Client: How does a nanobody grip a mostly helical site where greasy leucines and prolines lie among lysine, glutamine and serine? The target is an Fe-S metabolism associated domain-containing protein from Chlorophyta.

Target: MARYKQLLFYAAKLPAMPAEQHQAENKVEGCVSQVWVVPELRDDGKIYWTADSDSQLTKGLAALLVLGLSGCSPAEILSLQPGFIEMLGLKQSLTPSRNNGFLNMFLKMQKLTLGLASSASGSN

Starting nanobody: QVQLVETGGGLVQAGGSLRLSCATSGFIDSDSRMGWYRQAPGKERELVASILDEVRTVYADSVKGRFTISRDNAKNTISLEMNSLKPDDTAVYYCNIISFNPGGDNNWGQGTQVTVSS

Co-folded model of the target and the binder:
Amino acid sequence: MARYKQLLFYAAKLPAMPAEQHQAENKVEGCVSQVWVVPELRDDGKIYWTADSDSQLTKGLAALLVLGLSGCSPAEILSLQPGFIEMLGLKQSLTPSRNNGFLNMFLKMQKLTLGLASSASGSN
Amino acid sequence: QVQLVETGGGLVQAGGSLRLSCATSGFIDSDSRMGWYRQAPGKERELVASILDEVRTVYADSVKGRFTISRDNAKNTISLEMNSLKPDDTAVYYCNIISFNPGGDNNWGQGTQVTVSS
């Protein structure tokens, strides 16, 4: 299946996540696998993401979001609607549980974006 | 199902002000964001402002310092105070609520027209 090979390719592009970043606040709920997403708001006003998972397929899905959303401002990330995920054409290639997990990763990233962009400086 | 009704749109002169209001009804997930989006003719719908609470807000760069989003949980309303309006602010403005919970709903209002004349 060409999409599985593409997902594994993207999973291999994610840098290793230090174990100390596997925090509960960064863990995506509602996923079959364990998934963490970590944002960094940089001086350019844009957010850069990392992700990790105990499943290579799930890590590949997270990598798509990491690549797509890194270098975006908080406003740009929050402009995307959940329906954007379905427009990527993955719905037919994934099981319902994988599709739900992918959506939940996206929603988690948007939640973290709001927390980061609105917090007082220095909490990062 | 959440219902969203926008009010407060209209025609205003450049430099003027408007206050948009969004009445919400039904169950709103406590782990949700609310927001205002706008769509001008020939453009994609874009974020104007989003709010989780009084301190966790995001604004589009084009409206920072001019627009203020607020929510009143007791009245189930979301408001957008728009000051120093420009012709480029002309658009249909939509209220939105989206849950952060797994499988959460995404709800939109029908939109209200804001027209800023030069």

Consultant: It has to cover the hydrocarbon while leaving the polar groups with partners or water. Every structure and outcome here is computed, with no experiment behind it. Numbering is sequential along each chain, not an antibody scheme. Swaps are always in the nanobody, and the residues they touch are the target's. Each design is built on and compared with the incumbent, the best so far.

Client: What about Leu52Asp/Val58Tyr in CDR2? Leu52 grazes target Leu114, while Val58 sits against Pro74, Ala75, Leu78 and Leu114.

Consultant: The pair is expected to hurt, and no reliable pose emerges. A charge and a bulky ring may both fit this nonpolar patch poorly.

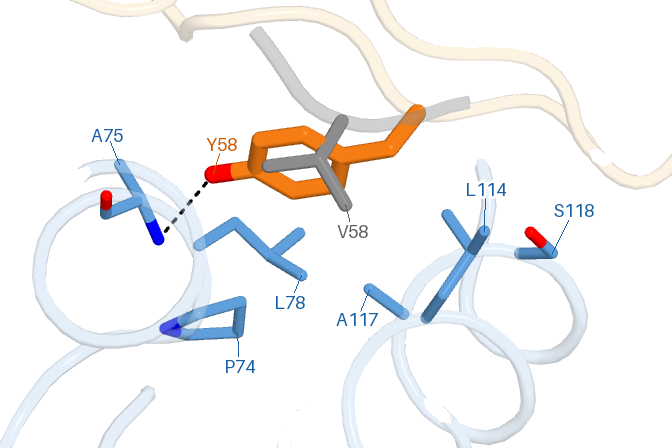
Val58Tyr near target Pro74, Ala75, Leu78 and Leu114, with the old side chain gray, the new one orange and the target blue. The close-ups each come from a single predicted structure, whose polar contacts are dashed; the text goes by what most predictions agree on, which may be fewer bonds.

Client: And Ser50Arg/Tyr59Asp, also in CDR2? Ser50 brushes Leu78 and Leu114, and Tyr59 brushes Ala75.

Consultant: That is predicted to be strongly deleterious, leaving the binding mode uncertain. A long, charged arginine may not fit beside the leucines, though Asp59 could be responsible.

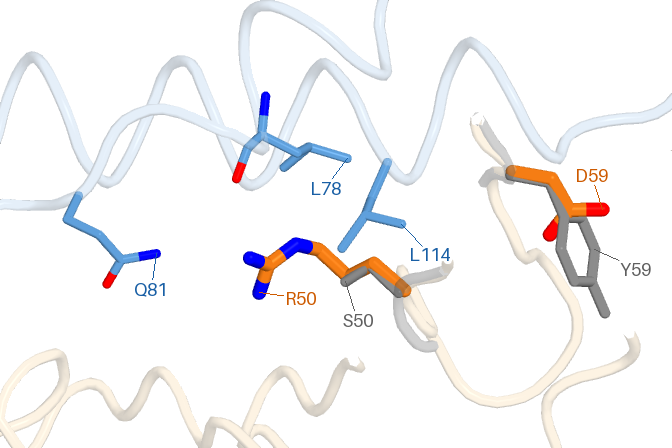
Ser50Arg/Tyr59Asp overlaid on the incumbent's pose, near target Leu78, Gln81 and Leu114.

Client: How does Asp31Phe/Ser99Ala/Phe100Trp fare? CDR1's Asp31 forms a salt bridge with Lys111. In CDR3, Ser99 skims Leu107 and Phe100 rests on Gln110, Lys111 and Leu114.

Consultant: It underperforms badly in silico and finds no convincing pose. Phenylalanine cannot make the salt bridge and tryptophan may crowd the helix, but neither effect is isolated.

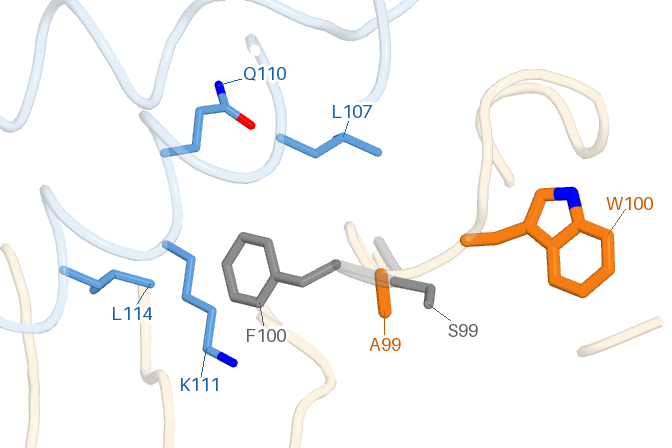
Phe100Trp and Ser99Ala overlaid on the incumbent's pose, near target Leu107, Gln110, Lys111 and Leu114.

Client: What of Val55Asp/Thr57Ile/Asn101Ser? In CDR2, Val55 grazes Ser118 and Thr57's backbone hydrogen-bonds to it. CDR3's Asn101 just reaches Leu107.

Consultant: This is computed to be favorable and becomes the incumbent. The backbones of Asp55 and Ile57 both bond to Ser118, and Ser101 brushes Asn104. The added bond may secure CDR2, though no single swap can take credit.

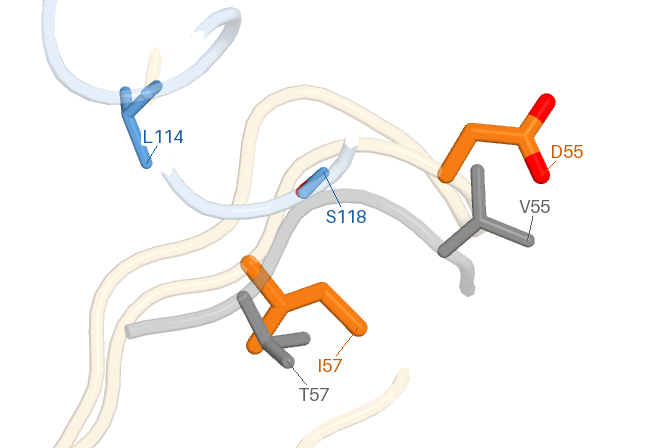
Thr57Ile and Val55Asp near target Leu114 and Ser118.

Client: Consider Ser50Tyr/Tyr59Asp, again replacing light contacts with Leu78, Leu114 and Ala75.

Consultant: It is expected to hurt greatly, with no dependable pose. Position 50 may lack room, but both designs that enlarge it also carry Tyr59Asp, which could explain both results.

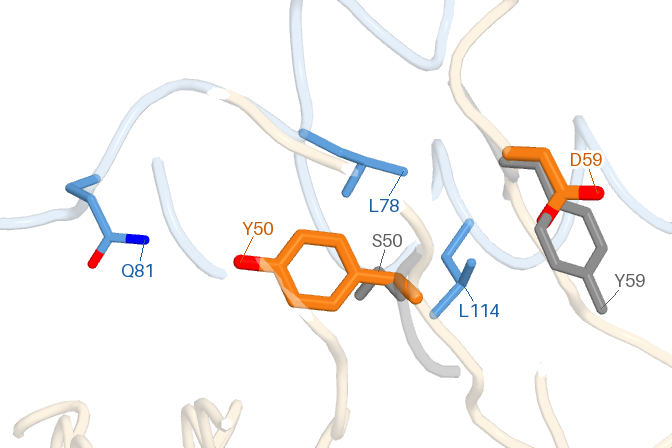
Ser50Tyr/Tyr59Asp near target Leu78, Gln81 and Leu114.

Client: And Asp55Glu/Ile57Lys, where both old residues bond to Ser118 through their backbones?

Consultant: The prediction is neutral, so the incumbent stays. Glu55 keeps its bond, while Lys57 only skims Leu114, Ala117 and Ser118. The nanobody's Arg56 loses a backbone bond to Ser118 and its Asn106 gains a hydrogen bond to Gln81, so the changes may offset each other.

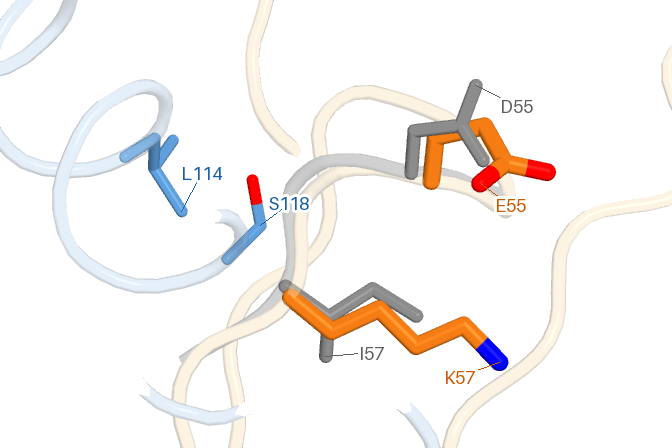
Ile57Lys and Asp55Glu near target Leu114 and Ser118.

Client: What happens with Asp31Asn/Val58Gly/Phe100Ile? Asp31 pairs with Lys111, Val58 covers the patch around Leu78, and Phe100 lies on Leu107, Gln110, Lys111 and Leu114.

Consultant: The result is computed to be very unfavorable, and the placement becomes unreliable. Removing a charge and shrinking two hydrophobic side chains probably strips away several anchors at once.

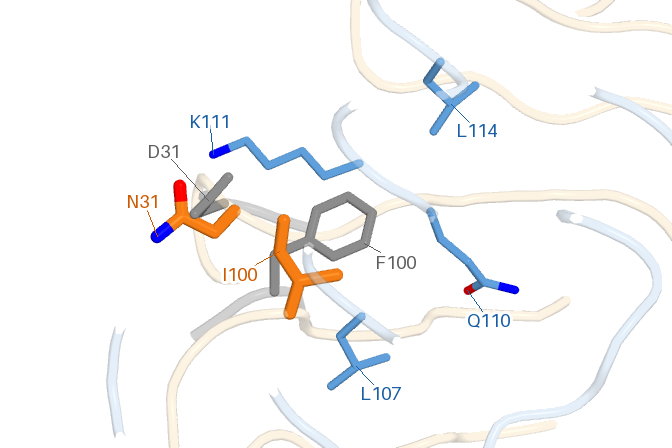
Phe100Ile and Asp31Asn overlaid on the incumbent's pose, near target Leu107, Gln110, Lys111 and Leu114.

Client: How about Arg33Asp/Ile57Leu/Gly104Tyr? CDR1's Arg33 lies across Leu78 and Leu114 and hydrogen-bonds to Gln110. Ile57 bonds to Ser118, and CDR3's Gly104 grazes Leu107.

Consultant: It underperforms by a wide margin in silico, without a settled pose. Arginine offers a long hydrocarbon stem and a donor tip, and aspartate has neither. That is a plausible cause, although the other swaps may contribute.

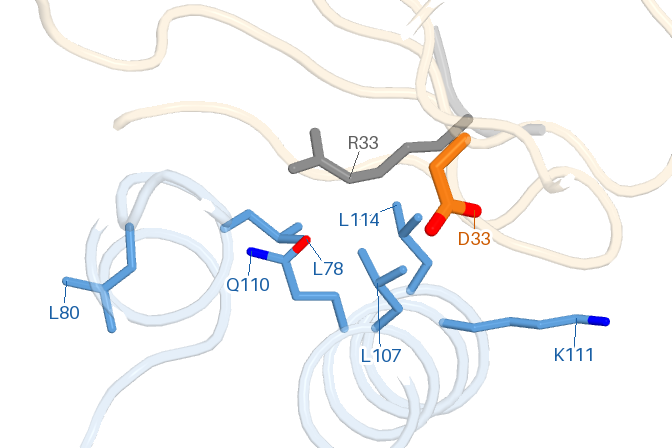
Arg33Asp overlaid on the incumbent's pose, near target Leu78, Gln110 and Leu114.

Client: What does Ser99Thr do alone? The serine has only a faint contact with Leu107.

Consultant: It is predicted to be severely deleterious, and no trustworthy pose remains. The contacts don't explain this. Perhaps the branched side chain disturbs the shape of CDR3 beside Phe100.

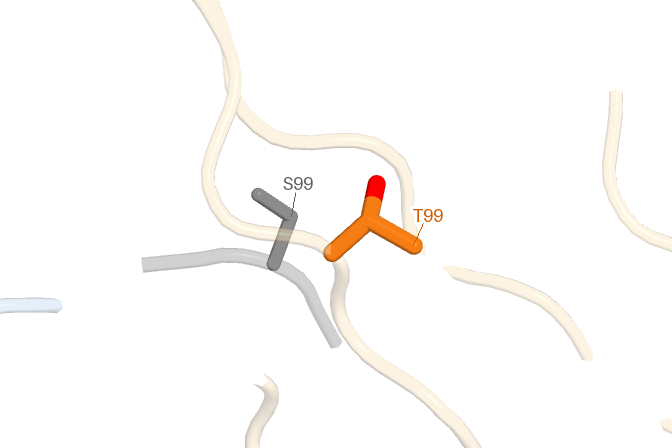
Ser99Thr overlaid on the incumbent's pose, with no target residue near enough to draw.

Client: And Leu52Phe/Arg56Phe? Leu52 brushes Lys111 and Leu114. Arg56 lies along Leu114, Gly115 and Ser118, with a backbone bond to the serine.

Consultant: These are expected to hurt. Both rings settle on Leu78 and Leu114, and Phe56 also meets Ala117, but the pose shifts. Framework Tyr37 and Asn96 gain hydrogen bonds to Gln81, while Tyr37 loses its bond to Leu78's backbone and Arg33 leaves both leucines. The rings seem to displace better contacts.

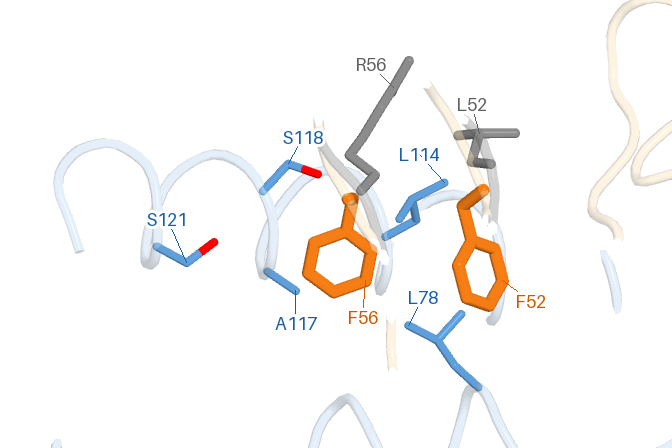
Arg56Phe and Leu52Phe near target Leu78, Leu114 and Ala117, with the old binder overlaid on the new pose.

Client: What about Asp55Tyr/Arg56Leu/Phe100Glu? The first two bond to Ser118, and Phe100 covers the helix from Leu107 to Leu114.

Consultant: That is computed to be highly unfavorable, with no clear binding mode. Glutamate puts a charge where a ring covers hydrocarbon, which is probably costly, but the CDR2 swaps may matter too.

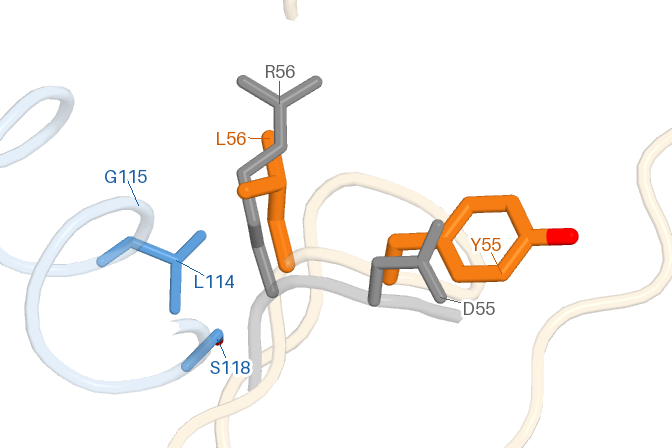
Arg56Leu and Asp55Tyr near target Leu114, Gly115 and Ser118.

Client: How does Ile98Val fare? This CDR3 isoleucine presses against Pro82.

Consultant: It outperforms the incumbent in silico and replaces it. Val98 only grazes Pro82 and Leu107. Framework Leu47 regains a backbone bond to Ser79 seen in the starting design, while Arg56 loses its bond to Ser118. The smaller side chain may let the framework seat better.

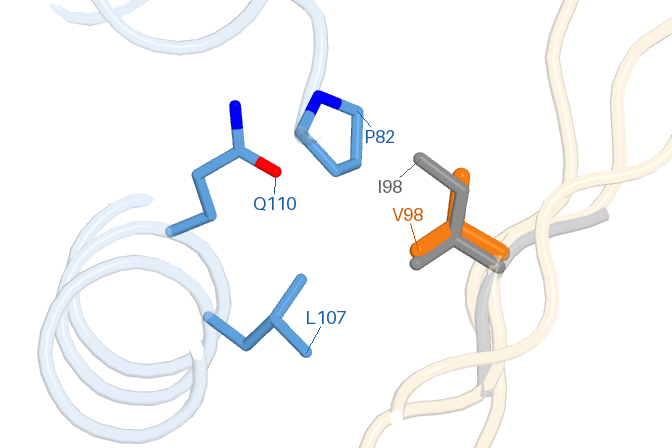
Ile98Val near target Pro82, Leu107 and Gln110.

Client: Consider Asp55His/Gly103Ile/Asn106Trp. Asp55 bonds to Ser118. In CDR3, Gly103's backbone bonds to target Asn104, and Asn106 rests on Pro82.

Consultant: The set is expected to hurt considerably, and the pose is unresolved. Glycine allows backbone angles that isoleucine resists, and tryptophan needs space, so CDR3 may be distorted.

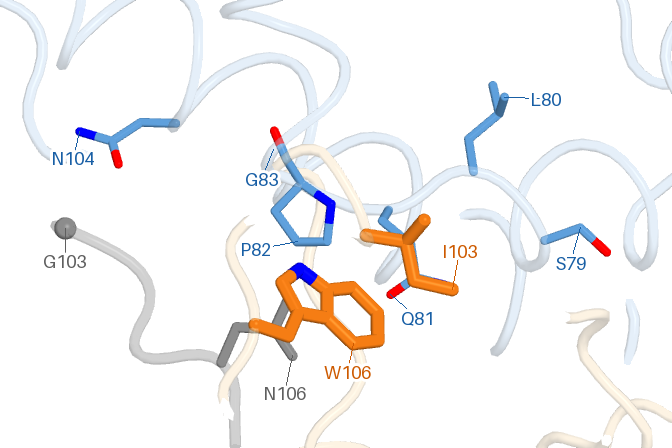
Gly103Ile and Asn106Trp overlaid on the incumbent's pose, near target Gln81, Pro82 and Asn104.

Client: And Arg33Pro/Leu52Tyr/Phe100Trp? All three old residues touch Leu114, Leu52 only lightly, and Arg33 also bonds to Gln110.

Consultant: They are predicted to be sharply deleterious, yielding no credible pose. Proline loses arginine's reach and hydrogen bond, and the larger rings may crowd the helix. The blame can't be divided.

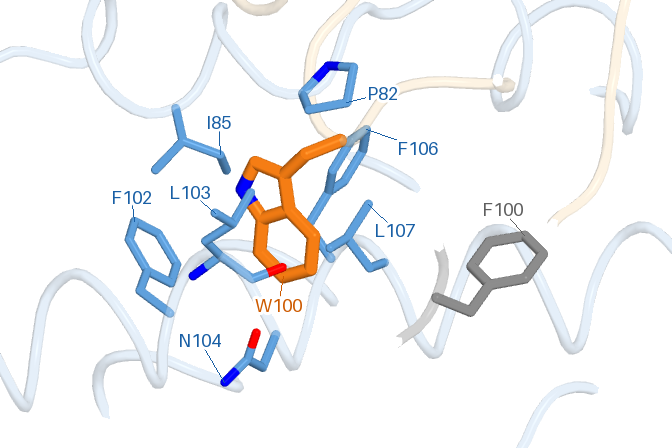
Phe100Trp overlaid on the incumbent's pose, near target Pro82, Asn104 and Leu107.

Client: What of Ile51Phe/Pro102Leu? CDR2's Ile51 skims Leu114, and CDR3's Pro102 sits against the loop at Glu29 and Gly30.

Consultant: The pair underperforms heavily in silico and cannot be placed with confidence. Proline may hold CDR3 in a useful turn, or phenylalanine may upset the nanobody's own packing.

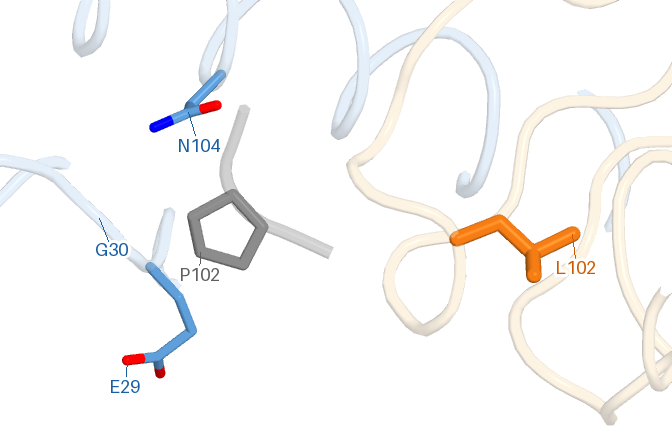
Pro102Leu overlaid on the incumbent's pose, near target Glu29, Gly30 and Asn104.

Client: How about Leu52Gly/Asp105Glu? Leu52 grazes Leu114, and CDR3's Asp105 has no lasting contact.

Consultant: This is predicted to be beneficial and takes over as incumbent. Gly52 still grazes Leu114 and Glu105 has no steady partner, so their own contacts don't explain it. Glycine might let CDR2 relax against the target.

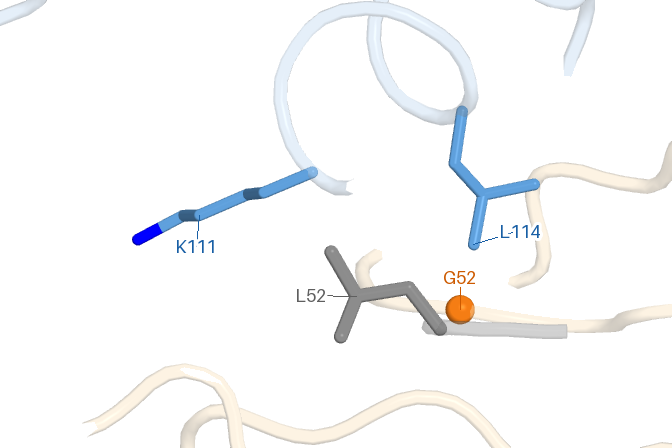
Leu52Gly near target Lys111 and Leu114.

Client: And Asp55Tyr/Arg56Leu? Asp55 now bonds backbone to backbone with Ala120. Arg56 lies on Leu114, Gly115 and Ser119 and bonds to the backbones of Gly115 and Ala117.

Consultant: The swaps are computed to be strongly unfavorable. Tyr55 makes no steady contact, Leu56 holds only Leu114, and Arg33 slips off that leucine. Arginine can donate to exposed carbonyls at a helix end and leucine's side chain cannot, which probably accounts for part of the loss.

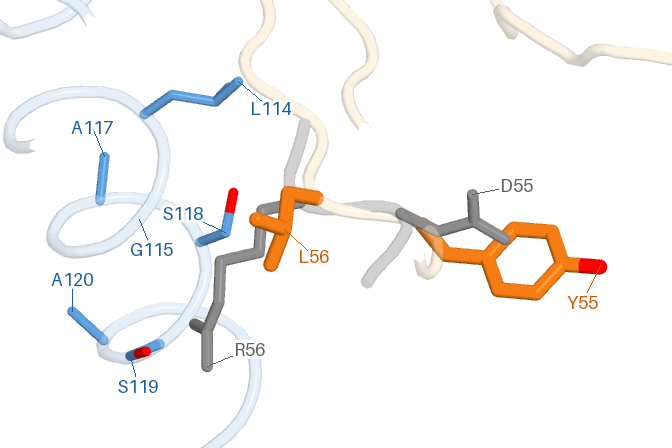
Arg56Leu and Asp55Tyr near target Leu114, Gly115, Ala117 and Ala120.

Client: Which design is best overall?

Consultant: The one carrying Leu52Gly/Val55Asp/Thr57Ile/Ile98Val/Asn101Ser/Asp105Glu. It far outperforms the start in silico, though its predicted interface is only moderately confident.

Final nanobody: QVQLVETGGGLVQAGGSLRLSCATSGFIDSDSRMGWYRQAPGKERELVASIGDEDRIVYADSVKGRFTISRDNAKNTISLEMNSLKPDDTAVYYCNIVSFSPGGENNWGQGTQVTVSS

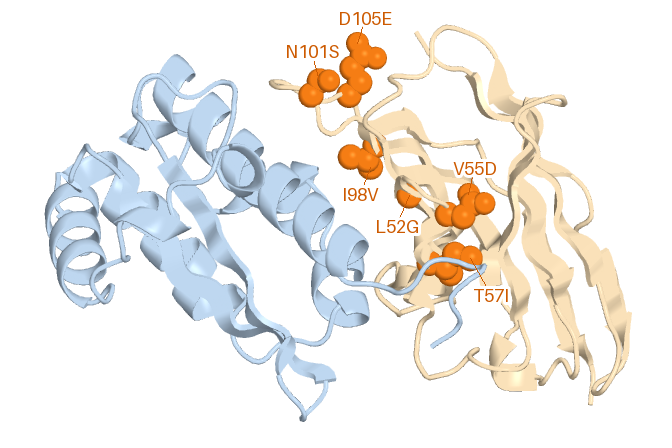
The final complex, with the target pale blue, the binder pale orange and the side chains that differ from the start as orange spheres.

Client: So what does this target want from a binder?

Consultant: The predictions favor keeping the central contacts and adjusting their surroundings, though most evidence comes from combined swaps. The patch around target Leu78 and Leu114 takes a compact hydrophobe, Val58, and the long stem of Arg33, whose tip reaches Gln110. Target Lys111 pairs with an acid, Asp31, beside the Phe100 ring, which also covers Leu107. Framework Tyr37 and Leu47 supply hydrogen bonds to Leu78 and Ser79.

At the edges, the target's Gly115 to Ala120 stretch suits polar partners, namely Arg56 and the backbone of an acidic residue at 55. Pro102 and Gly103 fit CDR3 against target Glu29, Gly30 and Asn104. The models prefer valine to isoleucine at binder position 98, and serine to threonine at 99. They disfavor designs that add aromatic bulk around the target's leucines, remove the charges at binder positions 31, 33 or 56, or replace Phe100.